The target is the putative nuclease HARBI1 from Sauria, possibly a single domain of it.

Target sequence: RRFRLHVWAENFRLGPATFDYLCGRLRAAIQRRDTNMRRAIPAEVRLAMTLWRLGACTEYRAVEQQFGVSRSTVCKILRDVCEAVVAILTPAYVAAPAGPRAAGFPAPPQLAGVLGALHIPIRAPNENAAGYFNRRGWHSLVLQAAVDARGCFWDVDVGCPGRQTDAQVLRASQLYQRVAGVQVPVYLLAGPSYPLLPWLMRPYRAGELTPAQRRFNEYAAAARTVVGVAFGRLRGRWRCLQKRNDTDVSFLPTLIAACSTLHNVCEMHGDVFQPRWMVEEEEEEEEPFEDGEGEEGAAAEIREALALTLRD

Starting binder sequence: MIDYDKYSFEELREAIEELKKRKDKKNQEYAIRFWELGLIASYYADKGTEEGLDVYDLFEEKLLK

The predicted pose of the binder on its target:
């Protein structure tokens, strides 16, 4: 007997209920009118083509030439639907939590999220290819994201060339600009490649650590798994993010933002993630940020105070 | 909105066979019908019934080859 398990999920990467929800939300932006000469491609079909291209693209690739839809039409539909997702859904689904407990992390206290960066593979651009060549030896765009305890993205910054360090991407980001010069009673956790700031806590460097500092590093490492898992689920559901992307570099940020938004829609709607989709986020581009003064001053005092409040 | 339950399995089989017979496959109406049938067939295959699996197998044999 043949096994056809999860055929819908293999093609569209989300369940029929989520599909119908997306159609309802996006219809006004993606529906087109019939002409006297032909029926317009309906919103449902436009969405299906898009999800297929984002998630399962290899299964239907030959159909374009055989079944009456040109490659240029599929590319335009993909762009139109991704733009609609970002315009309509991103504001609702990728939004900063109302306060620290809305991020869902357990005590102690003011943790608003975990910050991380993911390199999305691209084909070398015709211009400035060297600026996209990252430290692992391939061309990429950077997705920086802040993640809540559910694994949902609440801040995304996409488009920095892959040669940029985590600190450079952070300093160019809207997140950084929003918090510069404003003191808020929350912080983010990040890895060792980030600067230590009054609102951004990275682990203590290796060396002779006090028991409290060692506990902080263990706590931070445990909390940071959420961003690795979120990136793994993002790339696992939306396989276009795993492969070298032939899409024009000017459109890729919109495509990646749409995938991040759809990730959140699926997570918040309880749409099942198939375990076989998971991508392990290994790695470690672990060049620690070179601190001139980050280990003294207000940011360091805040980190030390946080470490002393952790129990056990 | 797609009404996945509006077709009997016999109607789905007939629709798949009729679409296979069309000679003008570079036609937008063909593409619309193909994707609509694919959505419906994929939905029923995932229910795991023998009839749903048979309909998806027919869709694949006639339209994806």
């Amino acid at each position: 007997r043949r096994f056809r398990l999860h055929v819908w999920a293999e093609n569209f990467r989300l369940g029929p209920a989520t599909f119908d929800y997306l159609c309802g939300r996006l219809r006004a932006a993606i529906q087109r009118r019939d002409t006297n000469m032909r029926r317009a491609i309906p919103a449902e079909v436009r969405l299906a083509m898009t999800l297929w291209r984002l998630g399962a693209c290899t299964e239907y690739r030959a159909v374009e030439q055989q079944f009456g839809v040109s490659r240029s039409t599929v590319c335009k539909i993909l762009r139109d639907v991704c733009e609609a997702v970002v315009a309509i859904l991103t504001p609702a689904y990728v939004a900063a939590p109302a306060g620290p407990r809305a991020a869902g992390f357990p005590a102690p206290p003011q943790l608003a999220g975990v910050l991380g960066a993911l390199h999305i593979p691209i084909r070398a651009p015709n211009e400035n290819a060297a600026g996209y060549f990252n430290r692992r030896g391939w061309h990429s765009l950077v997705l920086q994201a802040a993640v809540d305890a559910r694994g949902c993205f609440w801040d995304v910054d996409v488009g920095c060339p892959g040669r940029q360090t985590d600190a450079q991407v952070l300093r160019a980001s809207q997140l950084y600009q929003r918090v510069a010069g404003v003191q808020v009673p929350v912080y983010l956790l990040a890895g060792p490649s980030y600067p230590l700031l009054p609102w951004l806590m990275r682990p203590y460097r290796a060396g002779e650590l006090t028991p409290a500092q060692r506990r902080f590093n263990e706590y931070a490492a445990a909390a940071r798994t959420v961003v690795g898992v979120a990136f793994g689920r993002l790339r696992g559901r939306w396989r276009c993010l795993q492969k070298r992307n032939d899409t024009d570099v000017s459109f890729l940020p919109t495509l990646i933002a749409a995938c991040s938004t759809l990730h959140n829609v699926c997570e918040m709607h309880g749409d099942v993630f198939q375990p076989r989709w998971m991508v392990e986020e290994e790695e470690e581009e672990e060049e620690p940020f070179e601190d001139g003064e980050g280990e003294e001053g207000a940011a360091a005092e805040i980190r030390e105070a946080l470490a002393l409040t952790l129990r056990d | 909105m797609i009404d996945y339950d509006k077709y009997s399995f016999e109607e789905l089989r007939e629709a798949i066979e009729e679409l296979k017979k069309r000679k003008d496959k570079k036609n937008q109406e063909y593409a619309i019908r193909f994707w609509e049938l694919g959505l419906i067939a994929s939905y029923y295959a995932d229910k795991g019934t023998e009839e749903g699996l048979d309909v998806y197998d027919l869709f694949e044999e006639k339209l994806l080859k």

All structures and effects on binding described here are inferred by computation, and none has been measured.

Round 1 makes the binder mutations I32→F, E36→W and L53→W, and predicted binding is much weaker. Originally, I32 rests against target R39, I41 and P42, E36 forms a salt bridge with target R39, and L53 lies against target R4. The aromatic replacements may be too bulky, but the variant cannot be placed reliably.

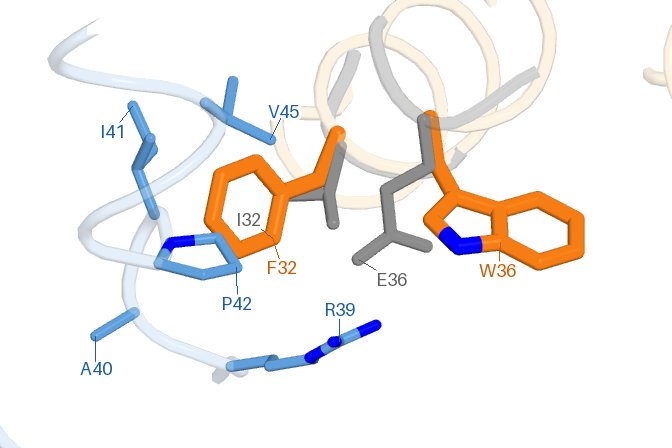
I32→F and E36→W on the earlier pose near target R39, I41 and P42, with old side chains gray, new ones orange and target residues blue. Dashes in these pictures mark polar contacts in a single prediction; the text follows the consensus of the predictions, so the two can differ.

Round 2 tries K25→R, L39→F and D46→T, giving much weaker predicted binding. Binder K25 only grazes the target, whereas L39 sits among target W8, F12, F19 and A48, and D46 hydrogen-bonds to the backbone of target V7 and W8. Phenylalanine may crowd the pocket and threonine may miss those bonds, though no dependable structure confirms either.

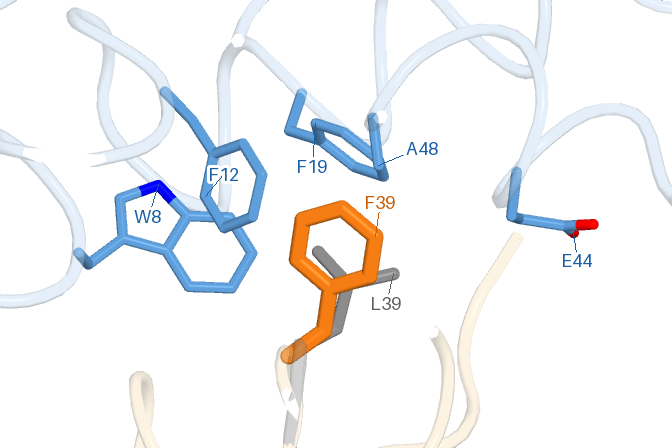
L39→F on the earlier pose, among target W8, F12, F19 and A48.

With E36→R, L53→I and E60→W in round 3, the design is far less likely to bind, by the model. Binder E36 and E60 normally pair with target R39 and R4. The new arrangement is uncertain, but removing both acids and facing one arginine with another is plausibly costly.

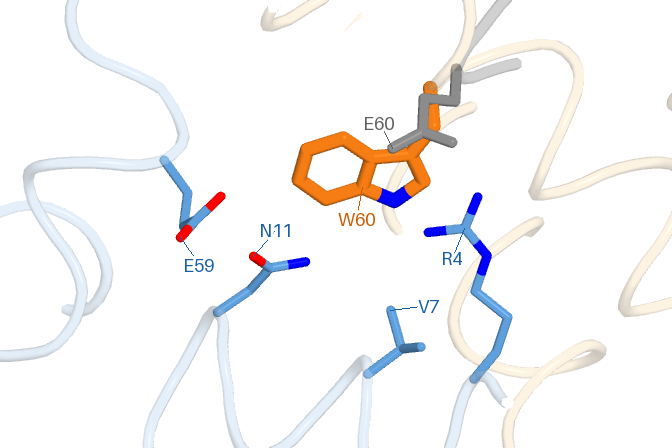
E60→W on the earlier pose, near target R4, V7 and N11.

Round 4 applies Y30→S and W35→F to the starting design, and predicted binding becomes much stronger. On the binder's second helix, F35 keeps the tryptophan's contacts with target V45, A48, M49 and W52 and adds Y60 and V63. Binder S30 settles against target F67, which the tyrosine only skimmed, although binder E36 loses its salt bridge. The smaller ring may fit the hydrophobic pocket better, but the two effects cannot be separated. Both mutations are carried forward.

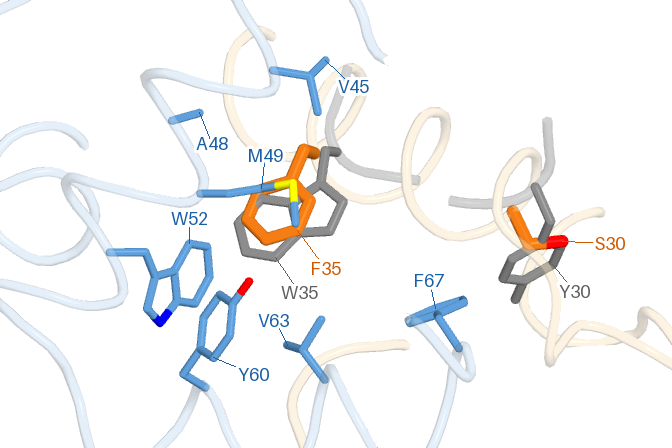
W35→F and Y30→S with target V45, M49, W52, Y60 and F67.

In round 5, Y4→E and L19→E leave predicted binding much weaker than for the best design so far. There, binder Y4 touches target W8, and L19, on the first helix, touches target F67. The variant's position is unresolved, but carboxylates probably suit these aromatic surfaces poorly, and target D20 may repel binder E4.

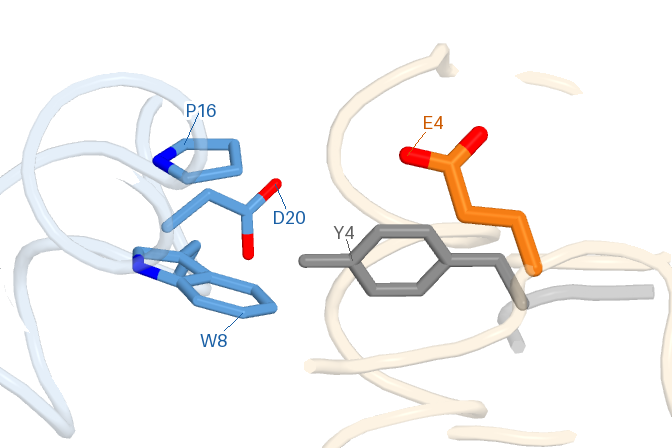
Y4→E on the earlier pose, beside target W8, P16 and D20.

Round 6 combines K25→R, S42→A and E60→M, and predicted binding is weaker. Binder R25 retains contact with target F67 but not Q66. Alanine still touches target W8 but lacks the hydroxyl that bonded to target N11, and methionine gives up the salt bridge to target R4. These polar losses may outweigh the return of the bridge from binder E36 to target R39.

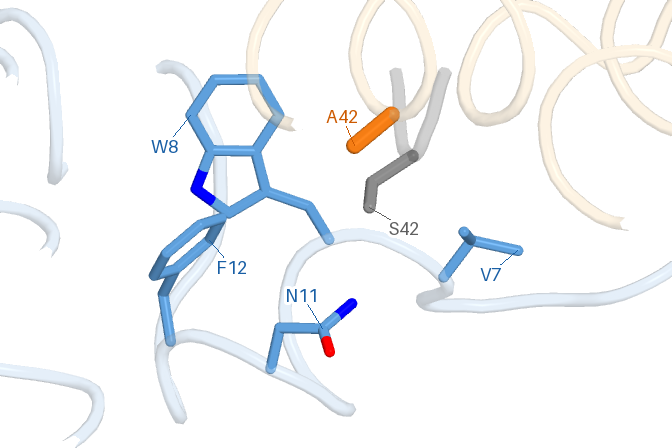
S42→A beside target V7, W8, N11 and F12.

Round 7 introduces I32→L, F35→M and D46→E; the model rates binding far less likely. Each keeps the general chemistry but reshapes a side chain on the second helix, facing target I41, the W52 pocket and the V7–W8 backbone respectively. Shape may therefore matter, although no trustworthy complex shows where.

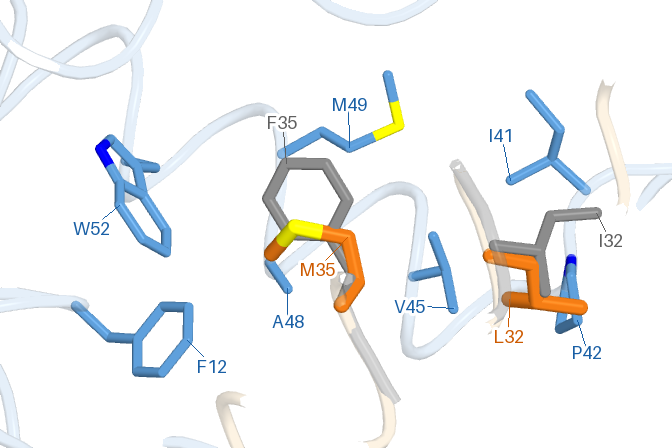
F35→M and I32→L on the earlier pose, near target I41, P42, M49 and W52.

K26→M, D46→Y and L64→Y, in round 8, make predicted binding much weaker. In the best design so far, binder K26 touches target F67 and G68, and binder L64 touches target W52. The variant has no clear placement, but tyrosine is unlikely to reproduce the hydrogen bonds between binder D46 and the target backbone.

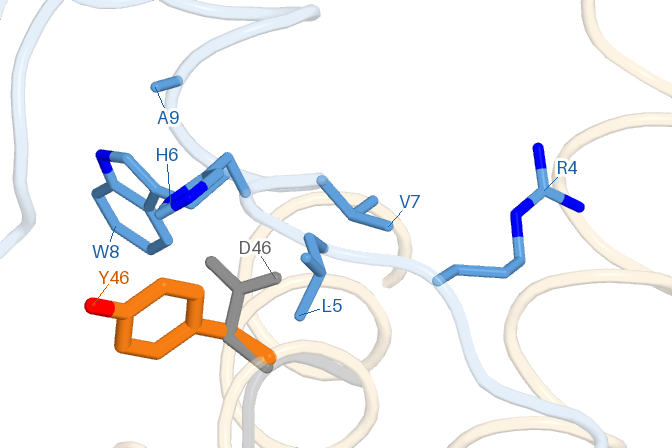
D46→Y on the earlier pose, next to target H6, V7 and W8.

Round 9 tests Y43→H, L53→H and K62→F, for which predicted binding is much weaker. The binder shifts on the target. Its H43 loses the tyrosine's contacts with target W8 and P16, H53 meets target F3 instead of R2 and R4, and F62 reaches target F67. The new contacts apparently fail to make up for those displaced, which include binder Y4 against target W8.

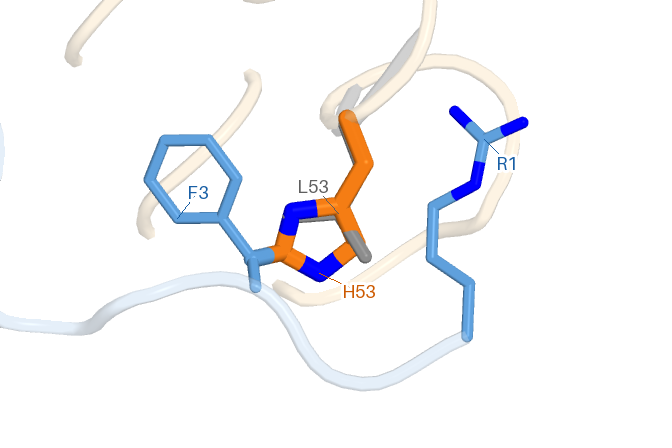
L53→H near target R1 and F3, with the old binder laid onto the new pose.

After F34→N, L39→I and E60→F in round 10, the design is much less likely to bind, by the model. Asparagine removes a ring from target W52, V63 and F67, isoleucine branches closer to the backbone beside target F12 and F19, and phenylalanine cannot form a salt bridge with target R4. Without a reliable structure, any of these could be responsible.

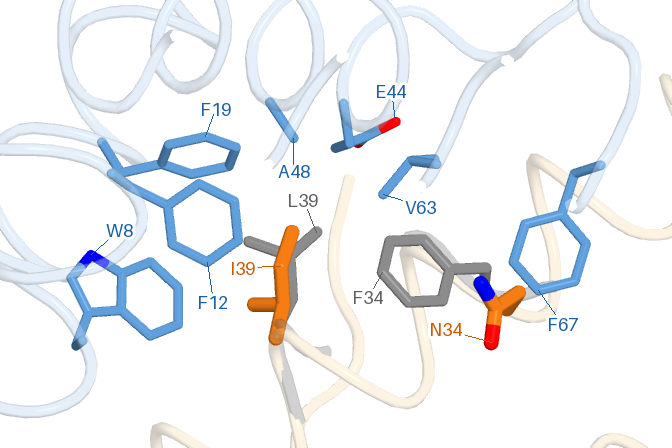
L39→I and F34→N on the earlier pose, with target F12, F19, V63 and F67.

Round 11 makes N27→H, F35→H and D46→E, and predicted binding weakens sharply. Binder N27 bonds to target F67 through backbone atoms, so its side chain may matter little. A polar histidine in the hydrophobic pocket and an overlong acid at position 46 are likelier causes, though the bound geometry is uncertain.

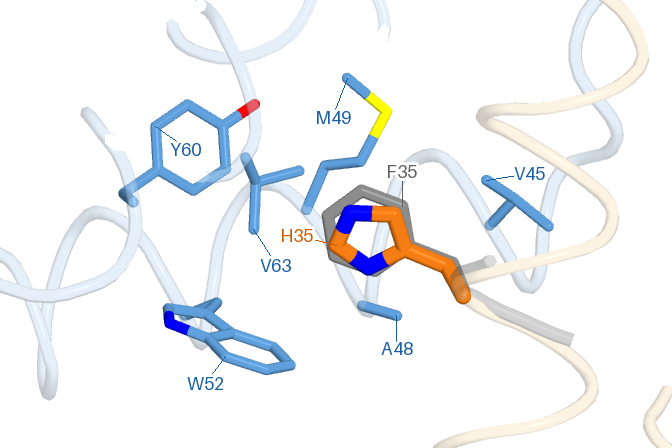
F35→H on the earlier pose, among target V45, A48, M49 and W52.

In round 12, F34→Y, Y43→F and L64→V give much weaker predicted binding. They add a hydroxyl near target V63 and F67, remove one near target W8 and P16, and shorten a side chain touching target W52. No convincing complex emerges, and the old contacts do not explain so large an effect.

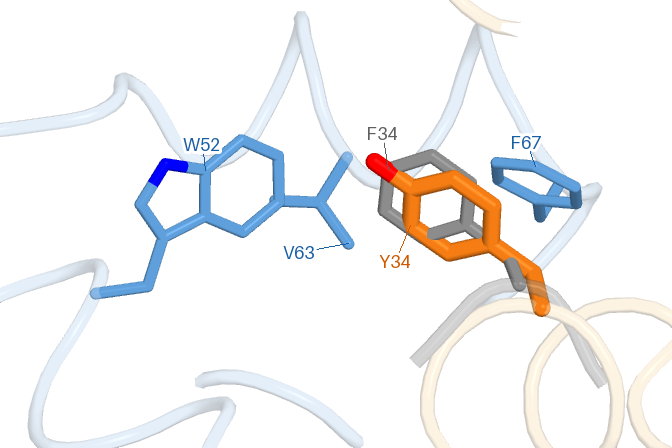
F34→Y with target W52, V63 and F67.

Round 13 brings N27→G, G38→F and L39→M, and predicted binding is stronger. Binder G27 preserves the backbone hydrogen bond to target F67. Where glycine scarcely reached target F12, binder F38 lies against target N11, F12 and W52. Binder M39 keeps the leucine's partners and adds target E44, while binder E36 regains its salt bridge. The ring plausibly fills empty space, and flexible methionine may fit where phenylalanine and isoleucine might not. All three mutations join the best design so far, their individual shares unknown.

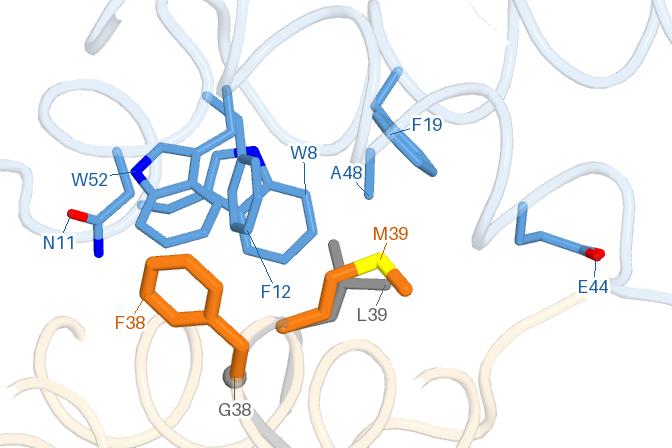
L39→M and G38→F among target W8, N11, F12, F19 and W52.

Y4→K, Y43→H and L53→K follow in round 14, leaving predicted binding about the same. Binder K4 stays against target W8 and gains a salt bridge to target D20, H43 touches target W8 instead of P16, and K53 loses contact with target R4. Gains and losses may cancel, and the mutations are not kept.

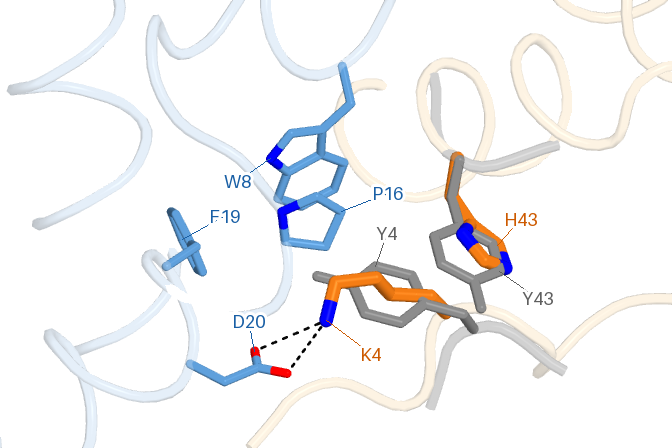
Y4→K and Y43→H near target W8, P16 and D20.

Round 15 introduces S30→F, A31→I and D54→E, making the design more likely to bind, by the model. Binder F30 rests on target Q66, where serine only brushed target F67, and I31 meets target I41, where alanine touched target V69. Binder L64 and K65 also gain contact with target Y60. The added packing may outweigh the loss of the salt bridge between binder D54 and target R1. All three mutations are retained.

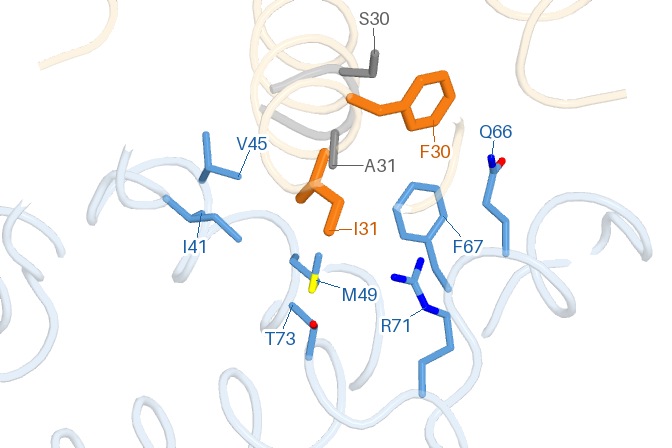
A31→I and S30→F with target I41, V45, Q66 and F67.

Round 16 pairs M1→I with D46→Y, and predicted binding is weaker. Binder residue 1 keeps its backbone hydrogen bond to target E44. Binder Y46 lies against target W8 and P16 but forfeits the aspartate's bonds to the backbone of target H6, V7 and W8, which is the likelier cause.

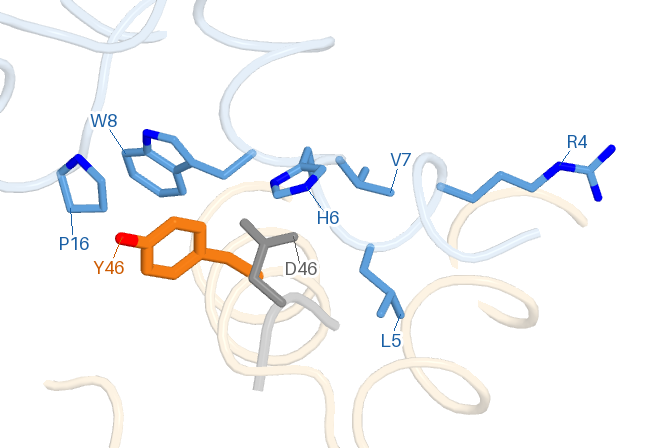
D46→Y beside target H6, V7, W8 and P16.

The best design overall comes from round 15, with much stronger predicted binding than the start. It carries N27→G, Y30→F, A31→I, W35→F, G38→F, L39→M and D54→E.

Final binder sequence: MIDYDKYSFEELREAIEELKKRKDKKGQEFIIRFFELFMIASYYADKGTEEGLEVYDLFEEKLLK

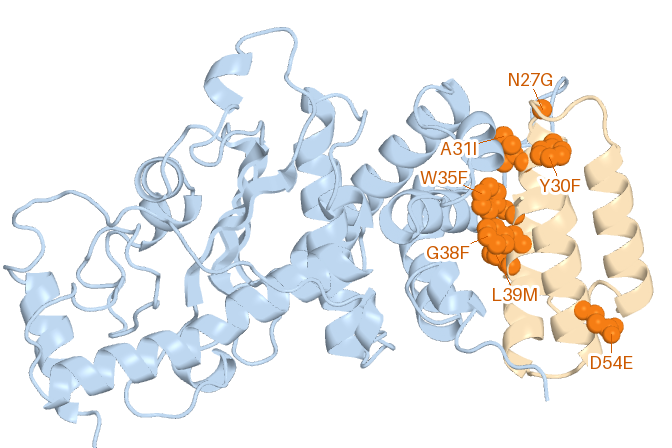
The final complex, with the target pale blue, the binder pale orange and side chains that differ from the start as orange spheres.

Against this target, the predictions favor a closely fitted hydrophobic face on the binder's second helix. This means phenylalanine at 35 against target V45, A48, M49 and W52, phenylalanines at 34 and 38 around target W52, and methionine at 39 beside target F12 and F19. Isoleucines at 31 and 32 cover target I41, and phenylalanine at 30 extends the face to target Q66. Around this core, the predictions favor specific polar partners: aspartate at 46 for the target's H6–W8 backbone, serine at 42 for target N11, and acids at 36, 57 and 60 for target R39, R2 and R4.

They disfavor designs that replace binder D46 or E60, put methionine or histidine at 35, put phenylalanine or isoleucine at 39, add polarity at 34, or place acids at 4 and 19. Because every round changes several residues together, these preferences for single positions remain inferences.